# Tuning a minibinder against Glossina peroxisomal membrane protein 2

The surface this binder covers on peroxisomal membrane protein 2 from Glossina is mostly helical, with aromatic and other nonpolar side chains lying among charged ones. The binder has 63 residues, forming a short leading loop and two helices.

Target sequence: MSLSKPLYSLFGVYFEQLFSHPIRTKSITNSVLAASANYASQRIDGQKVVNQQSVVAYALFGLLFGGSVPHYFYQAIEWLFRHDFKYRKFVQFISERLVYTPIYQALCLYILSLFESNSHDIALKSAEKLYWPLLKANWQYFTFFVWLNVYYVPPMLREFFTTIVAFMWMTYIARKRRRFQENQAVNSKSKPN

Starting binder: QGGSSKREDAEMQIDYLRFMIEYTQEEIRELEETGGDPEELAAAKAELAAYRAKLQEVIELSQ

The predicted pose of the binder on its target:
């Protein structure tokens, strides 16, 4: 009996759940992914005591928004561009990059800060300051890895490649947000209320 | 990020099922060549039939 057979069966269970229950499956997957990425970011930063509230905030965001929001967006894109035409797939890709990603990035930055028990004003400030640098990095990062995925990754493995890429991106976001929060704490101490 | 449409979800399952059909066919071929356990051969043939039925179902549902 090959060790690869149980692995292939596990893929089958996941793909069946994804087809039958897409929002539920995507929400759970993205919750685990976001929480794991936040935890990994803290370990990379050398945190002695893991901030559990932040991990839970990322898990909650993935659970509430990580499955449902992209699911409905991709449904809308498929409906809006349902007619076959020469550049249909390119237009769908550009719509995702130029419309969806800016909106989702803003949602992510604002909501994660709120889930970490920051005030509305702090959440907006963090979103404003981090938004453009992270959006530019997102466009550079995912353009590169989408190219790799399409041209070099076998079709069966493309989902797993995408998951790995998303994990690394979320880890990067978590580190950038933490650096911003640390800088805000230092500035607050040097400028007493 | 990592979003996918209903069509893309179906395509992933179709690609998986086609891979498993080929994989199971090779298992059956190997068992027949080596004179493997008849019970394992029957189970593999049943598994192949199940994958083919599921593939047809997913294709029909995704039309």
């Amino acid at each position: 009996m090959s060790l690869s057979k149980p692995l292939y069966s596990l893929f089958g269970v996941y793909f069946e759940q994804l087809f039958s229950h897409p929002i539920r499956t995507k929400s759970i997957t993205n919750s685990v992914l976001a929480a794991s990425a936040n935890y990994a970011s803290q370990r990379i930063d050398g945190q002695k005591v893991v901030n559990q509230q932040s991990v839970v905030a990322y898990a909650l965001f993935g659970l509430l928004f990580g499955g449902s929001v992209p699911h409905y967006f991709y449904q809308a894109i498929e409906w809006l561009f349902r007619h076959d035409f020469k550049y249909r797939k390119f237009v769908q890709f550009i719509s995702e990059r130029l419309v969806y990603t800016p909106i989702y990035q803003a949602l992510c930055l604002y909501i994660l800060s709120l889930f970490e028990s920051n005030s509305h004003d702090i959440a907006l400030k963090s979103a404003e300051k981090l938004y453009w640098p992270l959006l530019k990095a997102n466009w550079q990062y995912f353009t590169f890895f989408v190219w790799l995925n399409v041209y070099y990754v076998p079709p069966m493995l493309r989902e797993f490649f995408t998951t790995i890429v998303a994990f690394m991106w979320m880890t990067y976001i978590a580190r950038k947000r933490r650096r911003f929060q640390e800088n805000q704490a230092v500035n607050s101490k040097s400028k007493p209320n | 990020q990592g979003g996918s449409s209903k069509r893309e979800d179906a395509e992933m399952q179709i690609d998986y099922l086609r891979f498993m059909i080929e994989y199971t066919q090779e298992e059956i071929r190997e068992l027949e060549e080596t004179g493997g356990d008849p019970e394992e051969l029957a189970a593999a043939k049943a598994e192949l039939a199940a994958y083919r039925a599921k593939l047809q179902e997913v294709i029909e549902l995704s039309q």

All structures and binding effects here are computed estimates, untested by experiment. Each round mutates the best design so far, called the parent, and is judged against it.

## Round 1: Q1N

Q: Is the Q1N variant predicted to bind worse than the parent?

A: No, they are comparable, so the parent stays. At the tip of the binder's loop, Gln1 rests against target Phe142. The shorter Asn only grazes Phe142 and nearby Tyr104, suggesting that this contact contributes little.

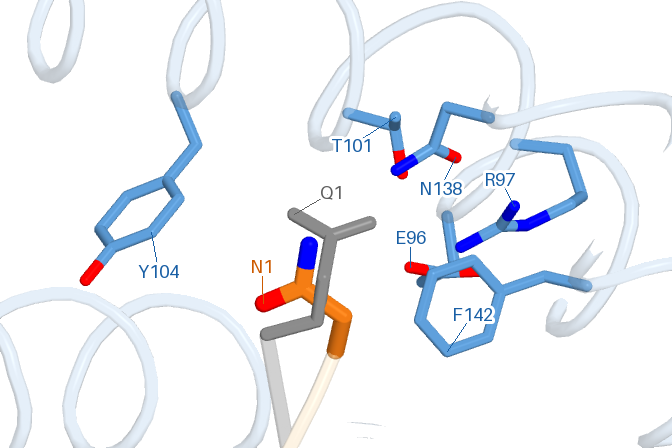
Q1N near target Tyr104 and Phe142, with the old side chain gray, the new one orange and target residues blue. These views use one predicted model apiece and draw its polar contacts as dashes; some don't hold up in repeat predictions, and the text doesn't count them.

## Round 2: E47Q

Q: Does E47Q sacrifice binding strength?

A: No, predicted strength is preserved, and the parent stands. Glu47, on the binder's second helix, forms a salt bridge with target Lys5, whereas neutral Gln finds no lasting partner. Other contacts rearrange, including a new bridge from binder Glu11 to target Arg158, which may offset the loss.

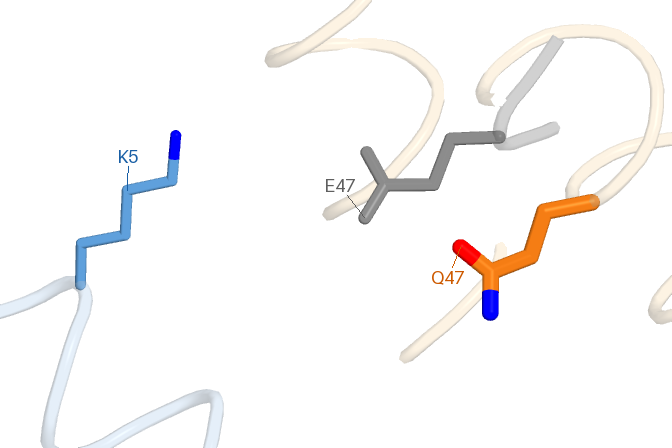
E47Q with target Lys5.

## Round 3: S4E

Q: A quick check on S4E: gain, loss, or wash?

A: A predicted loss. In the binder's loop, Ser4 hydrogen-bonds to target Lys26 through both backbone and side chain. Glu might seem a natural partner for lysine, but the variant cannot be placed reliably. Perhaps the longer side chain does not fit.

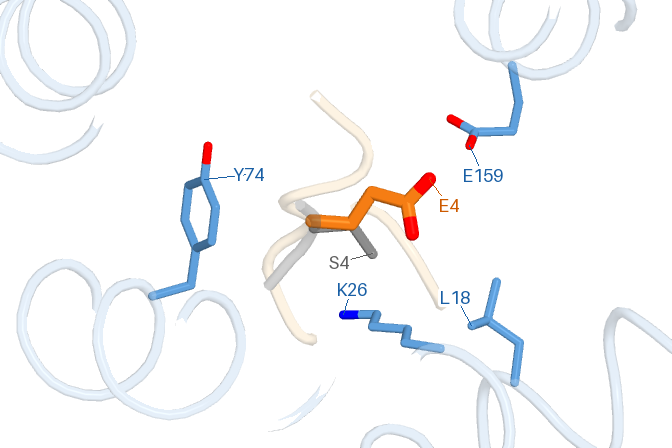
S4E among target Leu18, Lys26, Tyr74 and Glu159.

## Round 4: K6E and D9S

Q: K6E with D9S: keep or toss?

A: Toss; modeled binding worsens. Early in the binder's first helix, Lys6 lies against target His71 and Gln75, while Asp9 touches target Leu18 and pairs with Lys26. The mutations reverse one charge and remove another, leaving no dependable model of the complex. This round cannot separate their effects.

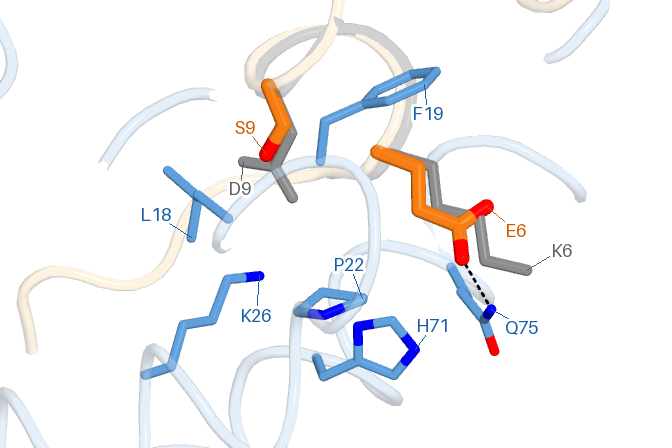
K6E and D9S near target Leu18, Lys26, His71 and Gln75.

## Round 5: K6D

Q: Should I worry that K6D might wreck binding?

A: No, it is predicted to enhance binding, and this variant becomes the parent. Where binder Lys6 simply leaned on target His71 and Gln75, Asp sits against Gln75 and hydrogen-bonds to it through backbone and side chain. A short carboxylate seems well suited to that amide. Negative charge here is thus an unlikely explanation for round 4, which leaves Glu's extra length or D9S.

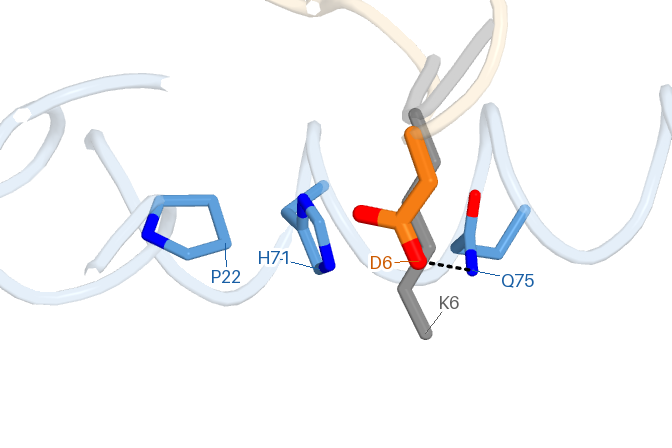
K6D with target Pro22, His71 and Gln75.

## Round 6: G2H

Q: How does G2H fare against the target compared with the parent?

A: About equally in the prediction, so it is not adopted. Gly2 in the binder's loop just brushes target Thr162. His makes fuller contact there and hydrogen-bonds to target Glu159, but extra contacts on a presumably mobile end need not pay off.

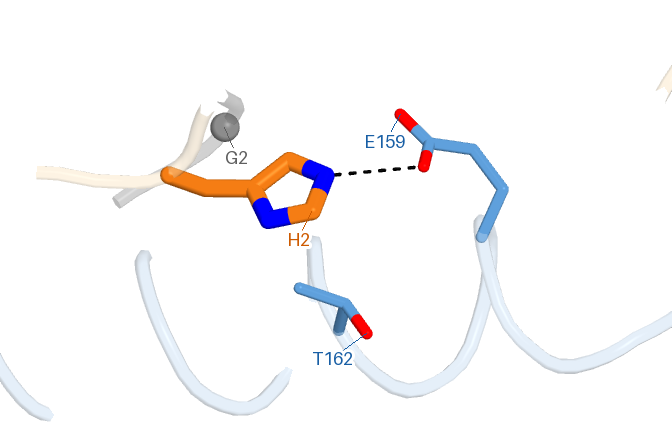
G2H with target Glu159 and Thr162.

## Round 7: Y16V

Q: Is Y16V worse at binding than the parent?

A: Yes, it is predicted to be far worse. Tyr16, midway along the binder's first helix, nestles among target Tyr8, Phe11, Gly12, Phe15 and Met156 and hydrogen-bonds to the Tyr8 backbone. With Val, no trustworthy placement emerges. Val is nonpolar, but probably too small to fill this space, and it has no hydroxyl.

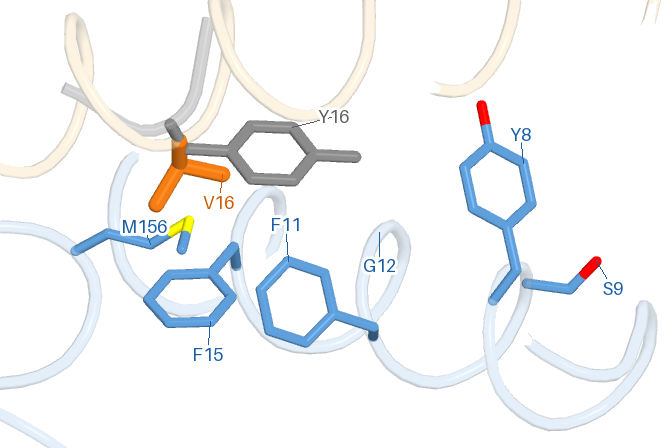
Y16V among target Tyr8, Phe11, Gly12, Phe15 and Met156.

## Round 8: M12S and E47H

Q: Do M12S and E47H together sacrifice binding strength?

A: Yes, predicted strength drops. Met12, in the binder's first helix, lies against target Phe15 and Glu159. Ser still touches Phe15 and hydrogen-bonds to the target's Pro155 backbone, but no longer reaches Glu159. Binder His47 gives up the bridge to target Lys5, and binder Asp6 loses some of its hold on target Gln75. Since round 2 tolerated losing that bridge, M12S is the likelier cause, though neither mutation is tested alone.

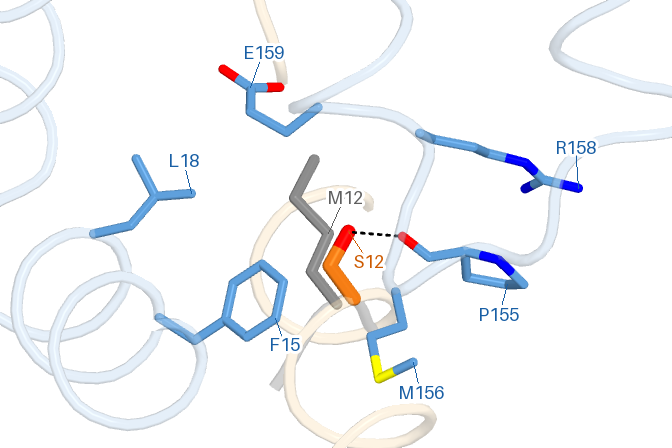
M12S near target Phe15, Pro155 and Glu159.

## Round 9: Y23N

Q: Y23N: gain, loss, or wash?

A: A loss, as modeled. Farther along the binder's first helix, Tyr23 covers target Lys5 and Tyr8. Small, polar Asn scarcely reaches Tyr8, and binder Tyr16 also stops resting against it. A broad ring probably helps hold this aromatic cluster together.

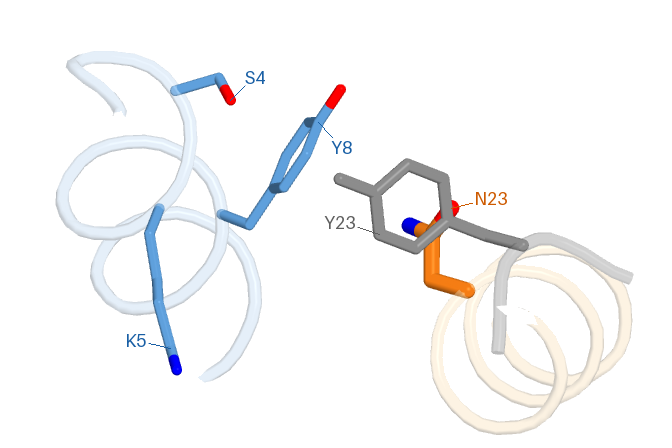
Y23N with target Ser4, Lys5 and Tyr8.

## Round 10: D9S and E27Q

Q: D9S with E27Q: keep or toss?

A: Toss; predicted binding is far worse, and the binder's position becomes uncertain. The mutations remove the charges behind salt bridges at opposite ends of the first helix, binder Asp9 to target Lys26 and binder Glu27 to target Lys5. D9S has now appeared in two losing pairs, which is suggestive but does not isolate it.

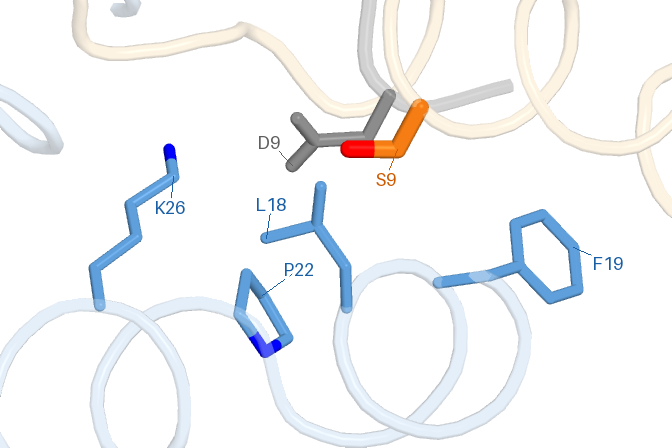
D9S near target Leu18, Phe19, Pro22 and Lys26.

## Round 11: E11L

Q: Should I worry that E11L might wreck binding?

A: No, it seems to leave predicted binding alone, and the parent is retained. Glu11, in the binder's first helix, only skims target Pro155, and so does Leu. A nonpolar side chain presumably gains little when it has so little surface to cover.

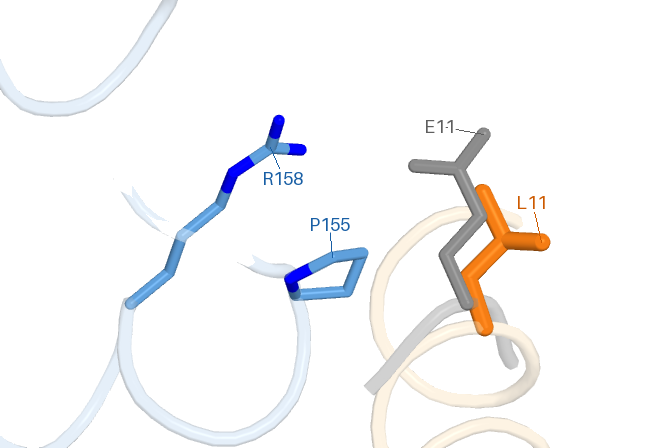
E11L with target Pro155 and Arg158.

## Round 12: S5R

Q: How does S5R fare compared with the parent?

A: Far worse, according to the prediction. Ser5, just before the binder's first helix, tucks against target Tyr74 and Glu78. Arg could in principle pair with Glu78, yet the variant has no reliable bound arrangement. Its bulk may be too much for this spot.

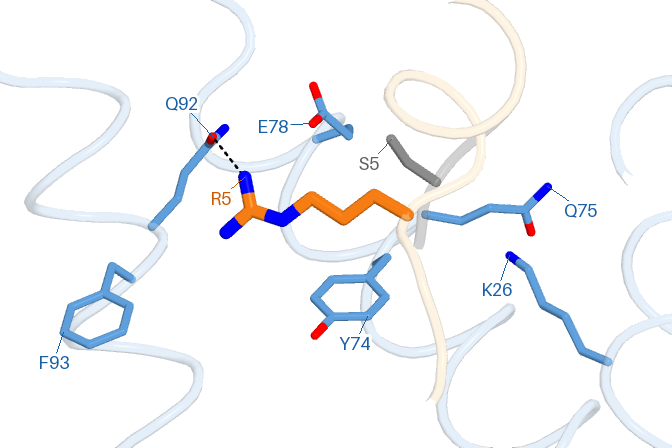
S5R near target Lys26, Tyr74, Gln75 and Glu78.

## Round 13: E27Q

Q: Is E27Q on its own worse at binding than the parent?

A: Yes, it is predicted to be worse. Binder Gln27 makes only glancing contact with target Lys5, where Glu formed a salt bridge. The binder shifts, and despite some new contacts, its Ser4 and Asp6 lose hydrogen bonds to target Lys26 and Gln75. Glu27 therefore seems to help set the whole helix's position. The drop is smaller than in round 10, suggesting that D9S added harm there.

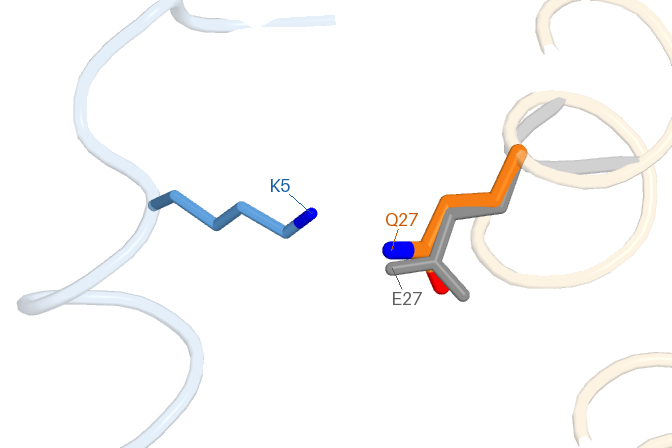
E27Q with target Lys5, the old binder overlaid on the new pose.

## Round 14: Y16P

Q: Does Y16P sacrifice binding strength?

A: Yes, the predicted loss is large, and no convincing complex forms. Like Val, Pro lacks the ring and hydroxyl that binder Tyr16 offers the pocket around target Tyr8 and Phe15. It may also kink the helix, though round 7 suggests that losing Tyr is damaging enough.

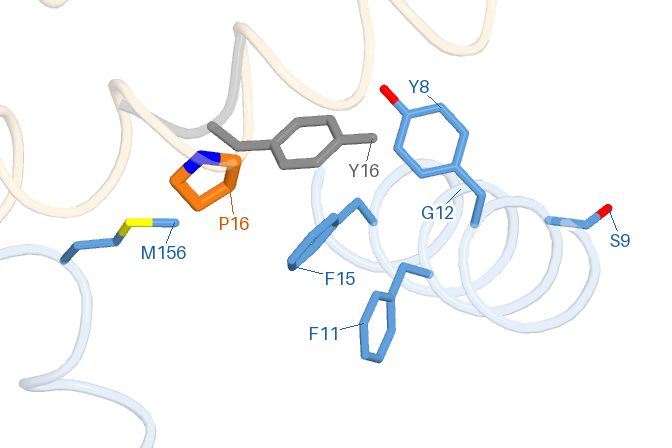
Y16P among target Tyr8, Phe11, Gly12, Phe15 and Met156.

## Round 15: E8N

Q: E8N: gain, loss, or wash?

A: A computed loss. Glu8, in the binder's first helix, sits near the like charge of target Glu78, so neutralizing it looks attractive. However, Asn makes no persistent contact, and binder Asp6 loses part of its grip on target Gln75. The residue's own contacts do not explain the result; Asn's weaker helix-forming tendency might.

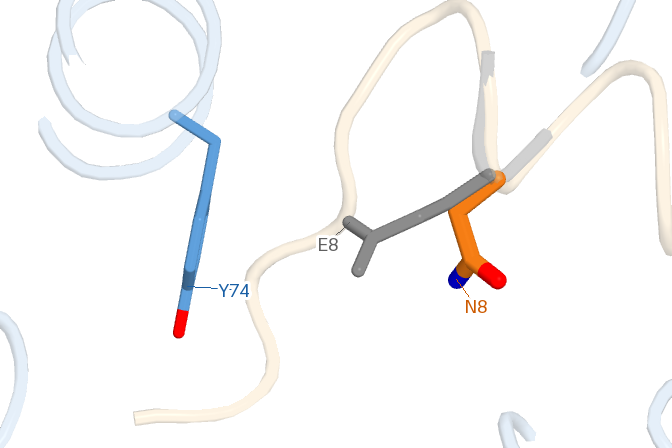
E8N with target Tyr74.

## Round 16: Q13Y

Q: Q13Y: keep or toss?

A: Keep; predicted binding improves greatly, making this the new parent. In the binder's first helix, Gln13 hydrogen-bonds to target Glu16 and touches target Phe19. Tyr spreads across the target's Phe15, Glu16 and Phe19. Covering these rings with another ring apparently outweighs losing both the hydrogen bond and binder Lys54's salt bridge to Glu16.

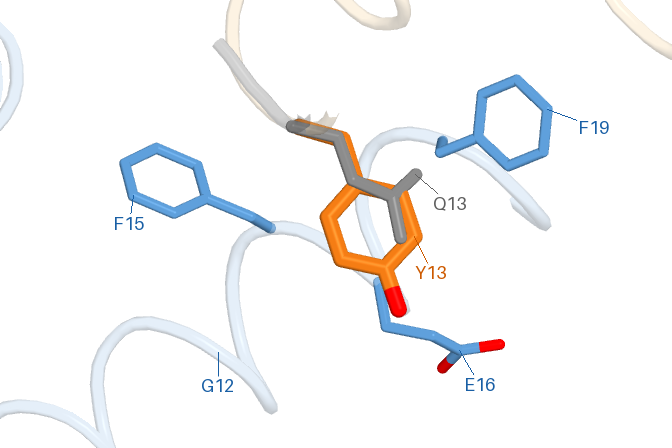
Q13Y with target Gly12, Phe15, Glu16 and Phe19.

## Round 17: Q1N and D9N

Q: Should I worry that Q1N with D9N might wreck binding?

A: No, binding is expected to improve, and both mutations are kept. Binder Gln1 touches target Ala166 in this parent, while Asn1 meets target Val146 and hydrogen-bonds through its backbone to Glu96. Binder Asn9 stays against target Leu18, trading Asp's bridge to Lys26 for a hydrogen bond to the Leu18 backbone.

The loop also resettles. Binder Ser4 leaves target Lys26 for His71, binder Gly2 takes over the backbone bond to Lys26, and binder Glu11 pairs with target Arg158. Q1N was neutral in round 1, but on a different parent, so the credit stays with the pair.

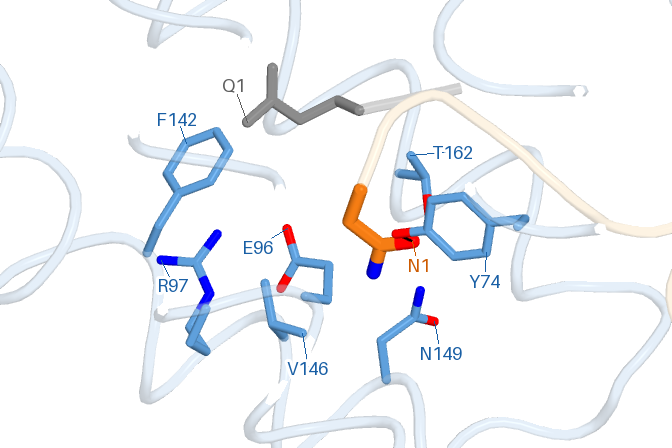
Q1N near target Glu96, Phe142 and Val146.

## What this target wants from a binder

The best design is the one from round 17. It carries Q1N, K6D, D9N and Q13Y and is predicted to bind far better than the start, with a confidently modeled interface.

Final binder: NGGSSDRENAEMYIDYLRFMIEYTQEEIRELEETGGDPEELAAAKAELAAYRAKLQEVIELSQ

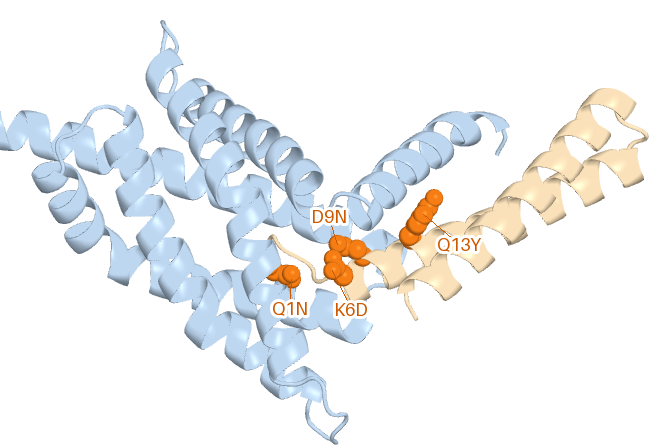
The final complex, with the target pale blue, the binder pale orange and side chains that differ from the start as orange spheres.

The predictions favor an aromatic face on the binder's first helix: Tyr13 over target Phe15 and Phe19, Tyr16 in the pocket by target Tyr8 and Phe11, and Tyr23 over target Lys5 and Tyr8. Binder Met12 probably supports this face.

At its ends, they favor specific polar partners: binder Asp6 for target Gln75 and binder Glu27 for target Lys5. Position 9 appears not to need a charge, since Asn works alongside Asn1, whereas Ser appears only in losing pairs. Binder positions 1, 2, 11 and 47 tolerate the single changes tried.

The predictions disfavor shrinking Tyr16 or Tyr23, neutralizing Glu27, replacing Glu8 with Asn, and putting long charged side chains in place of the binder's Ser4 or Ser5, even where an opposite charge lies nearby.